# Mutating an antibody Fv against an ANTAR domain-containing protein

The target was an ANTAR domain-containing protein from Aurantimonas.

Target sequence: MDQIQTQALEAVARASAAGSLLIVRQTAARIATANGISSEEHIDELARIIIGEGGRLGVAMEPGLREAIERLKSEGGGSSVAL

Starting Fv, with heavy chain (HC) and light chain (LC) each numbered sequentially: VH: EVQLLQSGAELVRPGALVKLSCKASGFTITRLVIHWVKQRPEQGLEWFGWIIPSVNITIYDPKFQGKASITADTSSNTAYLQLSSLTSEDTAVYYCAGVVLGRPDKQYWGQGTSVTVSS VL: DVLMTQTPLSLPVSLGDQASISCRSSQSLQMINGISLLEWYLQKPGQSPKLLIYKASNRVSGVPDRFSGSGSGTDFTLKISRVEAEDLGVYYCFQKMHEPFTFGGGTKLEIK

The two are predicted to dock like this:
Amino acid sequence: MDQIQTQALEAVARASAAGSLLIVRQTAARIATANGISSEEHIDELARIIIGEGGRLGVAMEPGLREAIERLKSEGGGSSVAL
Amino acid sequence: EVQLLQSGAELVRPGALVKLSCKASGFTITRLVIHWVKQRPEQGLEWFGWIIPSVNITIYDPKFQGKASITADTSSNTAYLQLSSLTSEDTAVYYCAGVVLGRPDKQYWGQGTSVTVSS
Amino acid sequence: DVLMTQTPLSLPVSLGDQASISCRSSQSLQMINGISLLEWYLQKPGQSPKLLIYKASNRVSGVPDRFSGSGSGTDFTLKISRVEAEDLGVYYCFQKMHEPFTFGGGTKLEIK
């Protein structure tokens, strides 16, 4: 509980500090994997925590990587999604 | 109204250790990210780390690992920079810069602290 | 580390001239939402750096509209349409996309 939630809050604060775009599902999945968790319900819980804190800290967020890639293609932009 | 006040100039010998302070007023440091920037005489700006006090995350440029220690004390609303094993290469002005979380346009720079390492 | 190359190193001007400063990065600074994490600072002698432009093209409140930032990805420009005495000093670009964050080498805007 506390360790995984702390890691989520840290990821959001870091994105807020840098002004970078946070990919919600990817971030939740990465934290879950780093803690030996593959449960969809845990990933969903982390995603909710990330969305809530991201809103509080004014972070631009995308729900998932697929949506982020589609936006990049339509805008003709470079790479630059932090993984 | 928001201000970062840095500690006074330091004249120290090689091999010494110095601890610089950066006190925030008008704003709690838990709403800021604090960057540290070095400027050697007649040289440009060099970023070497930041701290996010709200989550106690500190990130360093690898070149400054072991040289610099960045901390924050939320109870005194102060960030600190400790420099160890000082050499002439550490002679510089050191700035702290606070940026409001989520507002990259809202920045507050300290006045800089001059550190001179002299034999 | 991302290398930030500024040109020119020194830019002598007469008051009222247009000035143009280039900053090029060794890696893209553009996020997938199209925004480039590139900032411009002015440092006047004896003073702390002052933020002028953030996210490549956004002027900070209080910065005169004669300052404009443009570019995306790896190629960025700061323009000053009519240089005034208060604009003299050293200009730095700074990237916040890739850690460690890095400054350009600086461009000194000075009187001819």
């Amino acid at each position: 509980m506390d360790q995984i939630q702390t890691q989520a809050l840290e990821a959001v604060a870091r994105a807020s500090a840098a002004g970078s775009l946070l990919i919600v599902r990817q971030t939740a999945a990465r934290i879950a994997t780093a803690n030996g968790i593959s449960s969809e319900e845990h990933i969903d819980e982390l995603a909710r925590i990330i969305i809530g804190e991201g809103g509080r800290l004014g972070v631009a967020m995308e729900p998932g990587l697929r949506e982020a890639i589609e936006r990049l293609k339509s805008e003709g932009g470079g790479s630059s999604v932090a993984l | 109204e928001v201000q970062l006040l840095q500690s006074g100039a330091e004249l120290v010998r090689p091999g010494a250790l110095v601890k610089l302070s950066c006190k925030a007023s008008g704003f709690t440091i838990t709403r800021l990210v604090i960057h540290w920037v070095k400027q050697r005489p007649e040289q440009g700006l060099e970023w070497f780390g930041w701290i996010i006090p709200s989550v106690n995350i500190t990130i360093y440029d690898p070149k400054f690992q072991g040289k610099a220690s960045i901390t924050a004390d939320t109870s005194s609303n102060t960030a600190y920079l400790q420099l160890s094993s000082l050499t002439s290469e550490d002679t510089a002005v050191y700035y702290c810069a606070g940026v409001v979380l989520g507002r990259p346009d809202k920045q507050y720079w300290g006045q800089g602290t001059s550190v001179t390492v002299s034999s | 580390d991302v290398l930030m190359t500024q040109t020119p190193l020194s830019l002598p001007v007469s008051l009222g001239d247009q000035a143009s400063i280039s900053c090029r990065s060794s890696q893209s600074l553009q996020m997938i939402n199209g925004i480039s994490l590139l900032e411009w600072y002015l440092q006047k002698p004896g003073q702390s750096p002052k933020l002028l432009i953030y996210k490549a093209s956004n002027r900070v409140s209080g910065v005169p509209d004669r300052f404009s930032g443009s570019g995306s990805g790896t190629d960025f420009t700061l323009k000053i349409s009519r240089v005034e005495a208060e604009d003299l000093g050293v200009y730095y670009c700074f990237q916040k996309m890739h850690e460690p964050f890095t400054f350009g080498g600086g461009t000194k805007l000075e009187i001819k």

Every structure and binding outcome below came from prediction, not measurement.

## HC CDR2 and the light-chain loops

Against the starting design, which served as the baseline, mutating HC isoleucine 59 to arginine likely lost on binding. Ile59, in CDR2, had rested against target Arg14, and the variant could not be placed reliably on the target. Repulsion between the arginines may have contributed in this background, but that was only an inference.

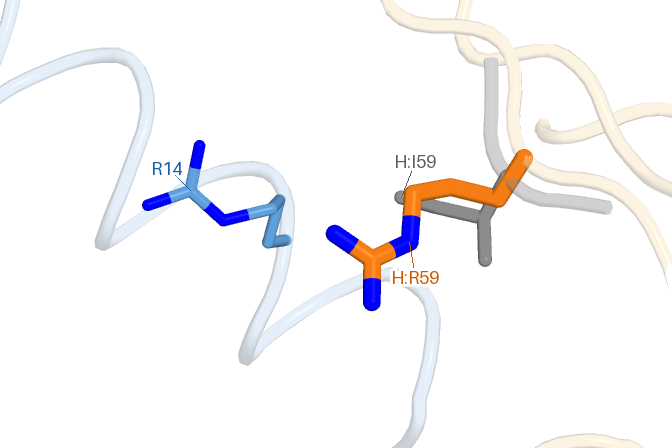
HC isoleucine 59 to arginine beside target Arg14, with the old side chain gray, the new one orange and target residues blue. Dashes in these pictures mark polar contacts in a single prediction; the text counts only contacts that most of the models share.

The variant combining LC asparagine 33 to aspartate with LC glutamate 99 to aspartate was a weaker predicted binder than the baseline. Asn33 in CDR1 had touched target Leu21, while Glu99 in CDR3 had formed a salt bridge with target Arg14. No dependable complex emerged. One mutation put charge beside a hydrophobic residue and the other shortened an ion-pairing side chain, so either could have been responsible.

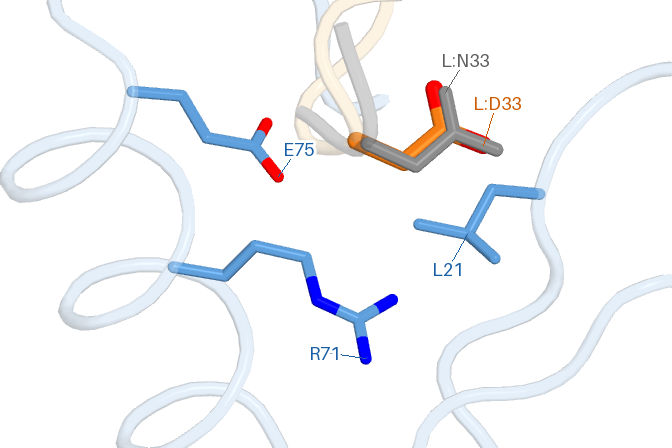
LC asparagine 33 to aspartate, overlaid on the baseline pose, with target Leu21, Arg71 and Glu75.

The mutant carrying HC threonine 58 to serine and LC methionine 31 to glutamate was expected to bind less avidly than the baseline. Thr58 had made no lasting target contact, whereas Met31 had lain against Ser20 and Leu21 in a target loop. The variant's binding mode was uncertain, and the effects of the two mutations could not be separated.

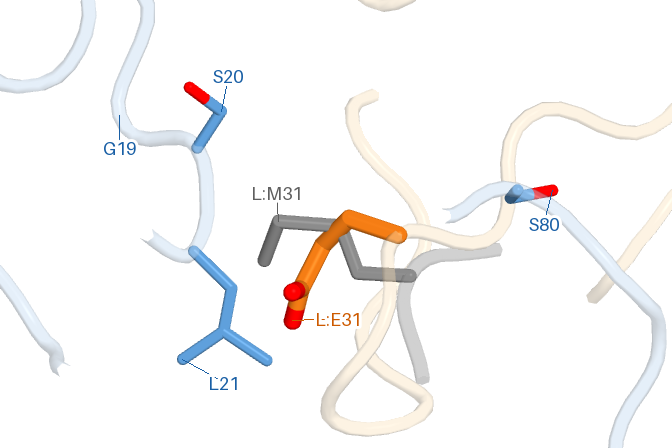
LC methionine 31 to glutamate, overlaid on the baseline pose, with target Gly19, Ser20, Leu21 and Ser80.

## Around the target's Ala17 helix and Leu21 loop

Predicted binding after mutating HC isoleucine 52 to leucine and HC glycine 102 to proline was worse than that of the baseline. Ile52 had covered Ala13, Arg14 and Ala17 on a target helix, and Gly102 in CDR3 had hydrogen-bonded through its backbone to target Ser16. Leucine branches differently from isoleucine, while proline restricts the backbone and lacks an amide hydrogen. Either might have explained why the variant found no convincing fit.

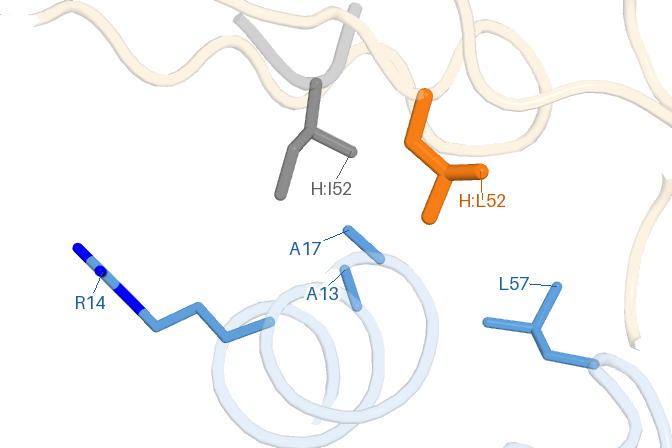
HC isoleucine 52 to leucine, with target Ala13, Arg14, Ala17 and Leu57.

The computed binding call for HC isoleucine 52 to valine together with LC leucine 29 to histidine was a loss, and the complex was poorly defined. Valine kept the branching of Ile52 but offered the target helix less surface. Leu29 had not engaged the target consistently, although histidine there could have disturbed LC CDR1 indirectly.

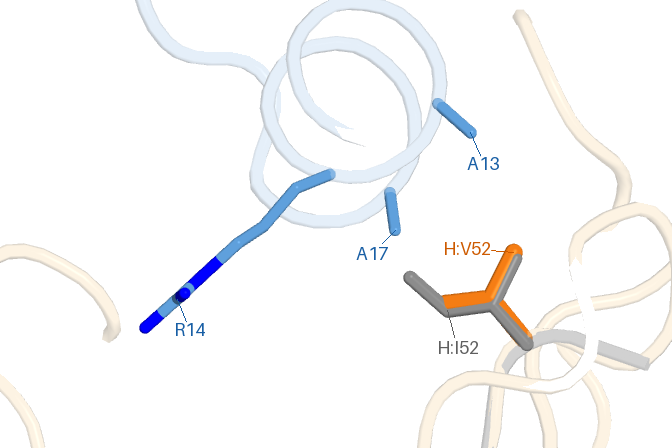
HC isoleucine 52 to valine, overlaid on the baseline pose, with target Ala13, Arg14 and Ala17.

Mutating LC isoleucine 32 to alanine and LC lysine 96 to leucine was predicted to weaken binding. Ile32 had reached into a hydrophobic patch formed by target Leu21, Ile23, Ala68, Leu72 and Val81, while Lys96 had only grazed target Ala17 and Ala18. No trustworthy arrangement was obtained. Alanine plausibly covered too little of the patch, but the mutation at 96 might equally have mattered.

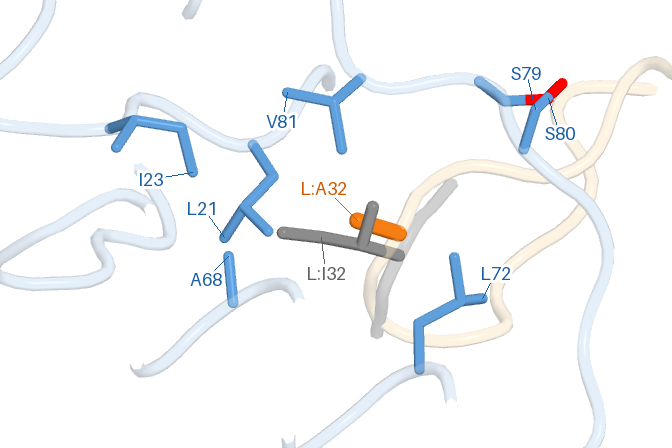
LC isoleucine 32 to alanine, overlaid on the baseline pose, with target Leu21, Ile23, Ala68, Leu72, Ser79, Ser80 and Val81.

Against the baseline, LC glutamate 99 to aspartate, now made alone, likely lost on binding. The variant's position on the target was unresolved. Aspartate keeps the negative charge but is shorter by a methylene group, which suggested that the salt bridge to target Arg14 had needed the reach of glutamate.

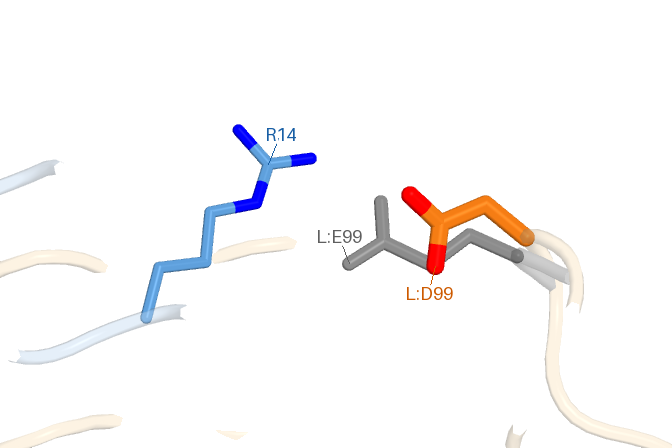
LC glutamate 99 to aspartate, overlaid on the baseline pose, with target Arg14.

The HC valine 33 to threonine variant was modelled as a weaker binder than the baseline. Val33 in CDR1 had sat against target Ala17, and the variant did not dock convincingly. Threonine has nearly the same shape but replaces a methyl with a hydroxyl. The likely cost was burying a polar group against an alanine side chain that could not hydrogen-bond to it.

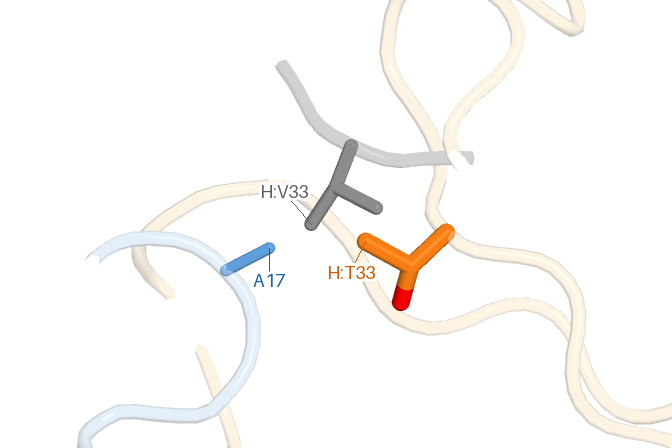
HC valine 33 to threonine, with target Ala17.

The HC isoleucine 29 to valine mutant was expected to bind about as well as the baseline. Neither side chain at this CDR1 position held a contact with the target, so the loss of a methyl group apparently mattered little. The mutation was not kept.

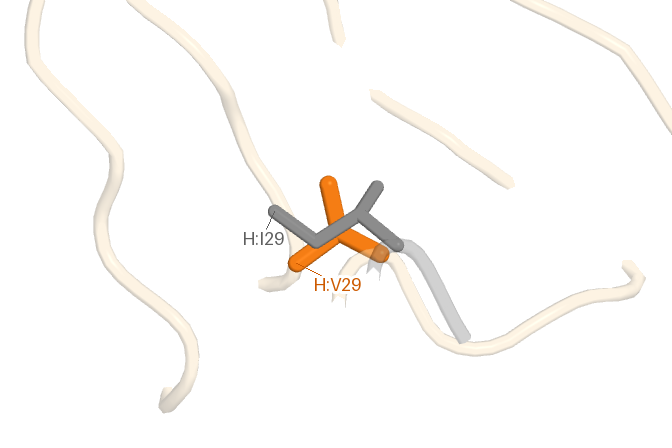
HC isoleucine 29 to valine, with no target residue near enough to be drawn.

Predicted binding after mutating HC isoleucine 52 to leucine and LC leucine 37 to glutamine fell below that of the baseline. The pair altered the contact of Ile52 with the target helix and put a polar amide where Leu37 had met target Gly19. No reliable complex resulted. Every variant at HC 52 had now lost, but each had carried a second mutation, so a preference for isoleucine remained unproven.

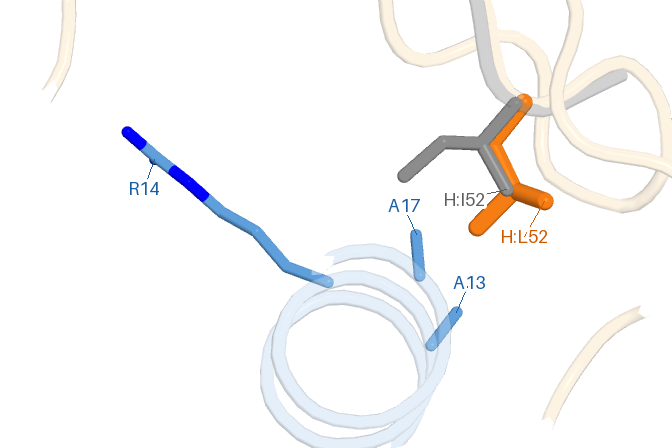
HC isoleucine 52 to leucine, overlaid on the baseline pose, with target Ala13, Arg14 and Ala17.

## The flanks near target Arg56 and Leu21

The computed binding call for HC serine 54 to aspartate with HC glutamine 107 to asparagine was a gain. Ser54 in CDR2 had had no regular partner on the target, but Asp54 formed a salt bridge with target Arg56, despite lying near the similarly charged target Glu53. Position 107 made no sustained contact before or after. The salt bridge was the more plausible cause, though it was not tested separately. Both mutations entered the baseline.

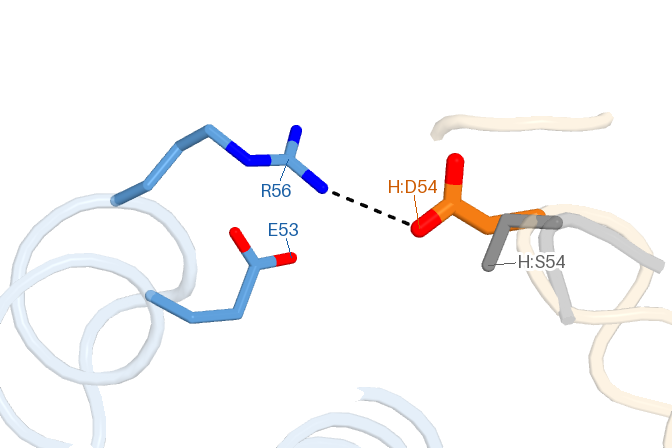
HC serine 54 to aspartate, with target Glu53 and Arg56.

Mutating LC methionine 31 to glutamate and LC isoleucine 32 to proline was predicted to strengthen binding. Glu31 kept methionine's contacts with target Ser20 and Leu21 and added a hydrogen bond to the Leu21 backbone. Pro32 retained target Leu21 and Ile23 but gave up Ala68. Elsewhere, LC Leu37 shifted from target Gly19 to Ser20, HC Ile57 reached target Arg14, and HC Gly102 made a backbone-to-backbone hydrogen bond with target Ser16.

Glu31 had earlier appeared in a losing variant, so its value may have depended on context, perhaps on proline stiffening the loop. Both mutations were carried forward.

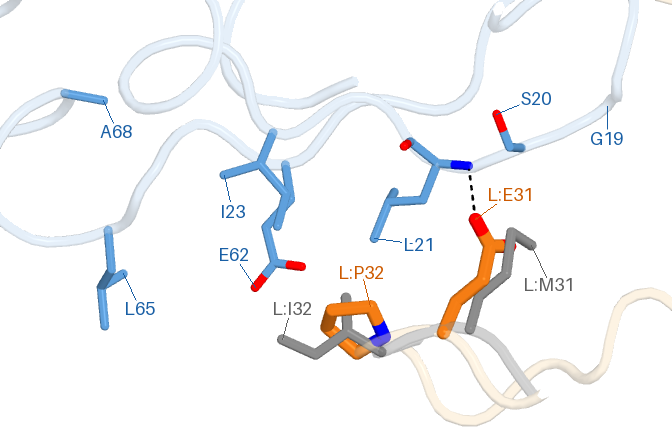
LC methionine 31 to glutamate and isoleucine 32 to proline, with target Gly19, Ser20, Leu21, Ile23, Glu62, Leu65 and Ala68.

## HC CDR3, LC CDR1 and HC CDR2

Against this baseline, HC leucine 101 to alanine with LC glutamate 31 to aspartate likely lost heavily on binding. Leu101 in CDR3 had pressed against target Ser16 and Ala17, and Glu31 had hydrogen-bonded to the backbone of target Leu21. The variant had no well-defined binding mode. Both side chains became shorter, so lost hydrophobic contact, lost reach or both could have been the cause.

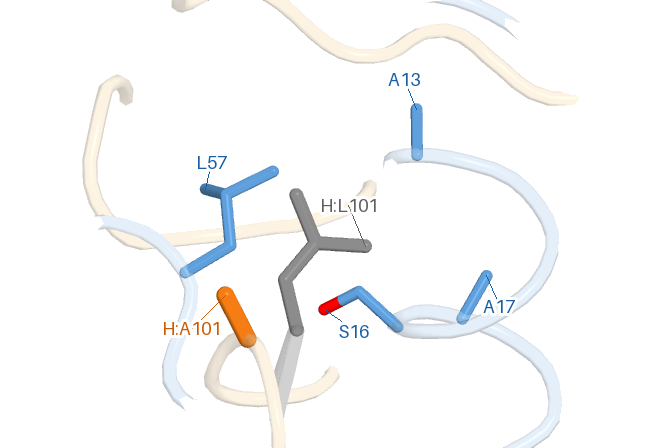
HC leucine 101 to alanine, with target Ala13, Ser16, Ala17 and Leu57.

The LC leucine 37 to tyrosine variant was a much weaker predicted binder than the baseline. Leu37 had fitted against target Ser20, whereas the tyrosine variant could not be positioned with confidence. A large, rigid ring may have crowded the target loop. Together with the earlier glutamine variant, this suggested a site suited to a moderately sized, nonpolar side chain.

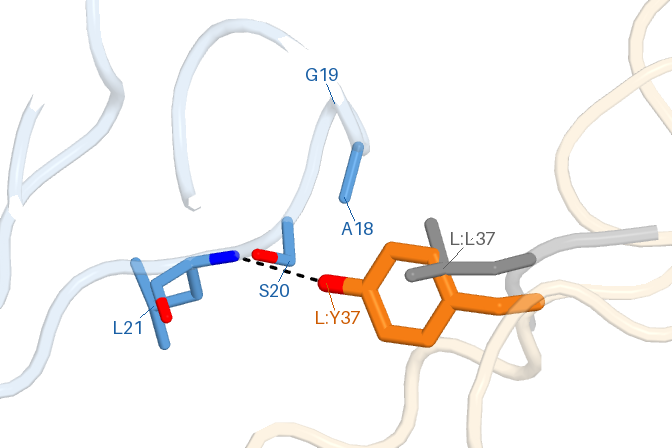
LC leucine 37 to tyrosine, with target Ala18, Gly19, Ser20 and Leu21.

The HC leucine 101 to arginine mutant was expected to bind far less avidly than the baseline, and it yielded no credible complex. A long, charged side chain was probably a poor replacement for leucine against target Ser16 and Ala17, which offered no countercharge. Here a single mutation showed the sensitivity of position 101 that the alanine variant had only suggested.

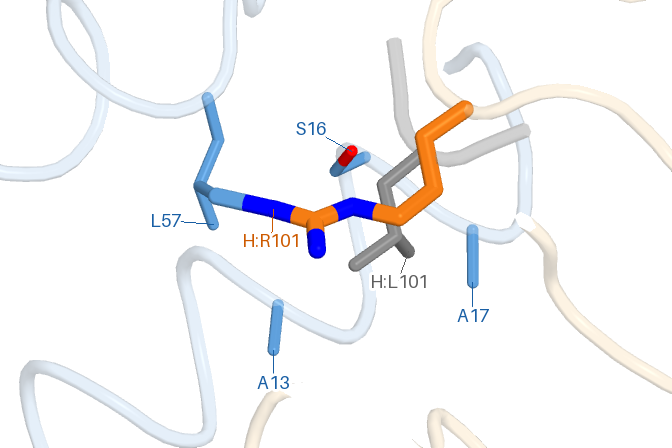
HC leucine 101 to arginine, with target Ala13, Ser16, Ala17 and Leu57.

Predicted binding after mutating HC isoleucine 59 to arginine, this time in the updated baseline, was far better. Ile59 had by now only brushed target Arg14, while Arg59 lay against it despite their like charges. HC Arg31 gained a hydrogen bond to the backbone of target Arg56. HC Trp50 left target Ala18 and picked up Ala13 and Arg14, and HC Ile52 lost target Arg14 and Ala17.

Arginines can stack through their flat guanidinium groups, but the gain may have owed as much to this wider rearrangement. The same mutation had lost in the starting design, and the contacts did not fully explain the reversal. The variant became the baseline.

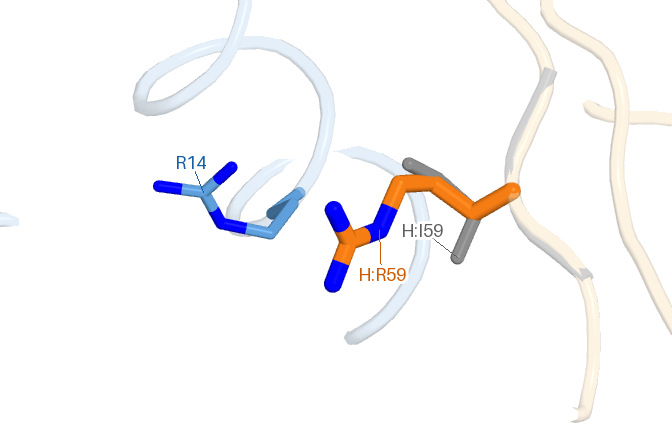
HC isoleucine 59 to arginine beside target Arg14, with the preceding binder overlaid on the variant's pose.

The computed binding call for LC glutamate 31 to arginine was a large loss. Glu31 had contacted target Ser20 and Leu21, and no secure placement was found for the variant. Glutamate can accept a hydrogen bond from a backbone amide, whereas arginine's side chain is a donor. Arginine probably forfeited the bond to Leu21 while adding bulk and reversing the charge.

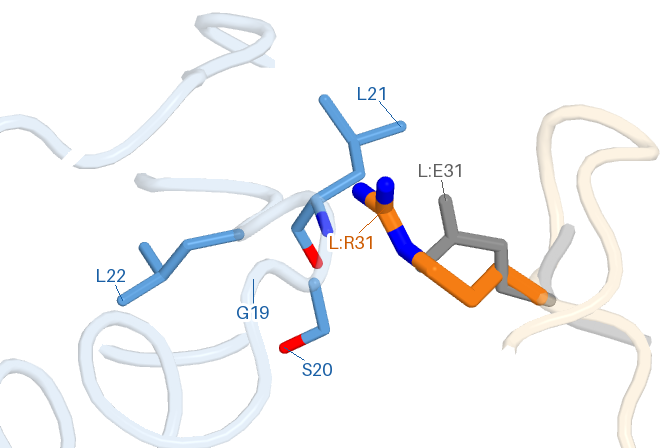
LC glutamate 31 to arginine, overlaid on the baseline pose, with target Gly19, Ser20, Leu21 and Leu22.

## The interface as a whole

The best design carried HC Asp54, Arg59 and Asn107 with LC Glu31 and Pro32. It was predicted to bind far better than the starting Fv, with a confidently modelled interface.

Final sequence: VH: EVQLLQSGAELVRPGALVKLSCKASGFTITRLVIHWVKQRPEQGLEWFGWIIPDVNITRYDPKFQGKASITADTSSNTAYLQLSSLTSEDTAVYYCAGVVLGRPDKNYWGQGTSVTVSS VL: DVLMTQTPLSLPVSLGDQASISCRSSQSLQEPNGISLLEWYLQKPGQSPKLLIYKASNRVSGVPDRFSGSGSGTDFTLKISRVEAEDLGVYYCFQKMHEPFTFGGGTKLEIK

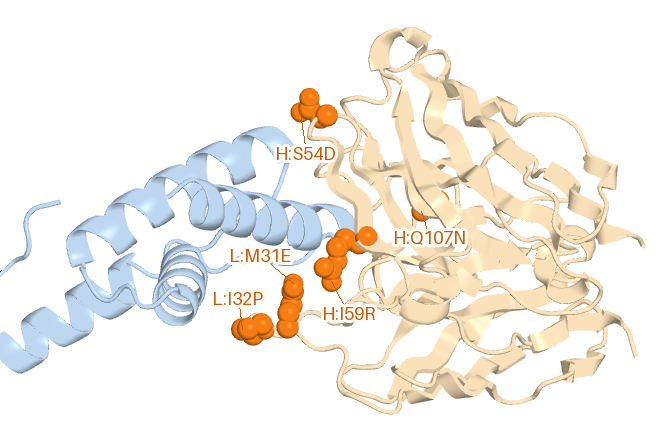
The whole final complex, with the target pale blue, the binder pale orange and side chains that differ from the start as orange spheres.

The predictions favored hydrophobic coverage of the target's helical surface. HC Val33, Trp50, Ile52 and Ile57 with LC Phe101 covered the face running from target Leu9 to Ala18, while HC Val55 and Leu101 met target Leu57. Along the target loop, LC Pro32 touched Ile23, LC Asn33 touched Leu21, and LC Leu37 touched Ser20.

Around this core, the predictions favored well-placed polar groups: an acid at HC 54 paired with target Arg56, HC Arg31 bonded to that residue's backbone, and glutamate at LC 31 reaching the backbone of target Leu21. Arginine at HC 59, beside target Arg14, helped only after the other retained mutations were in place.

The predictions disfavored a hydroxyl at HC 33, arginine at HC 101 or LC 31, and a bulky tyrosine at LC 37. Shortening LC Glu99 was also unfavorable in the starting design, although its salt bridge was not among the final contacts. On this target, even conservative mutations at contact positions could be predicted to cost binding.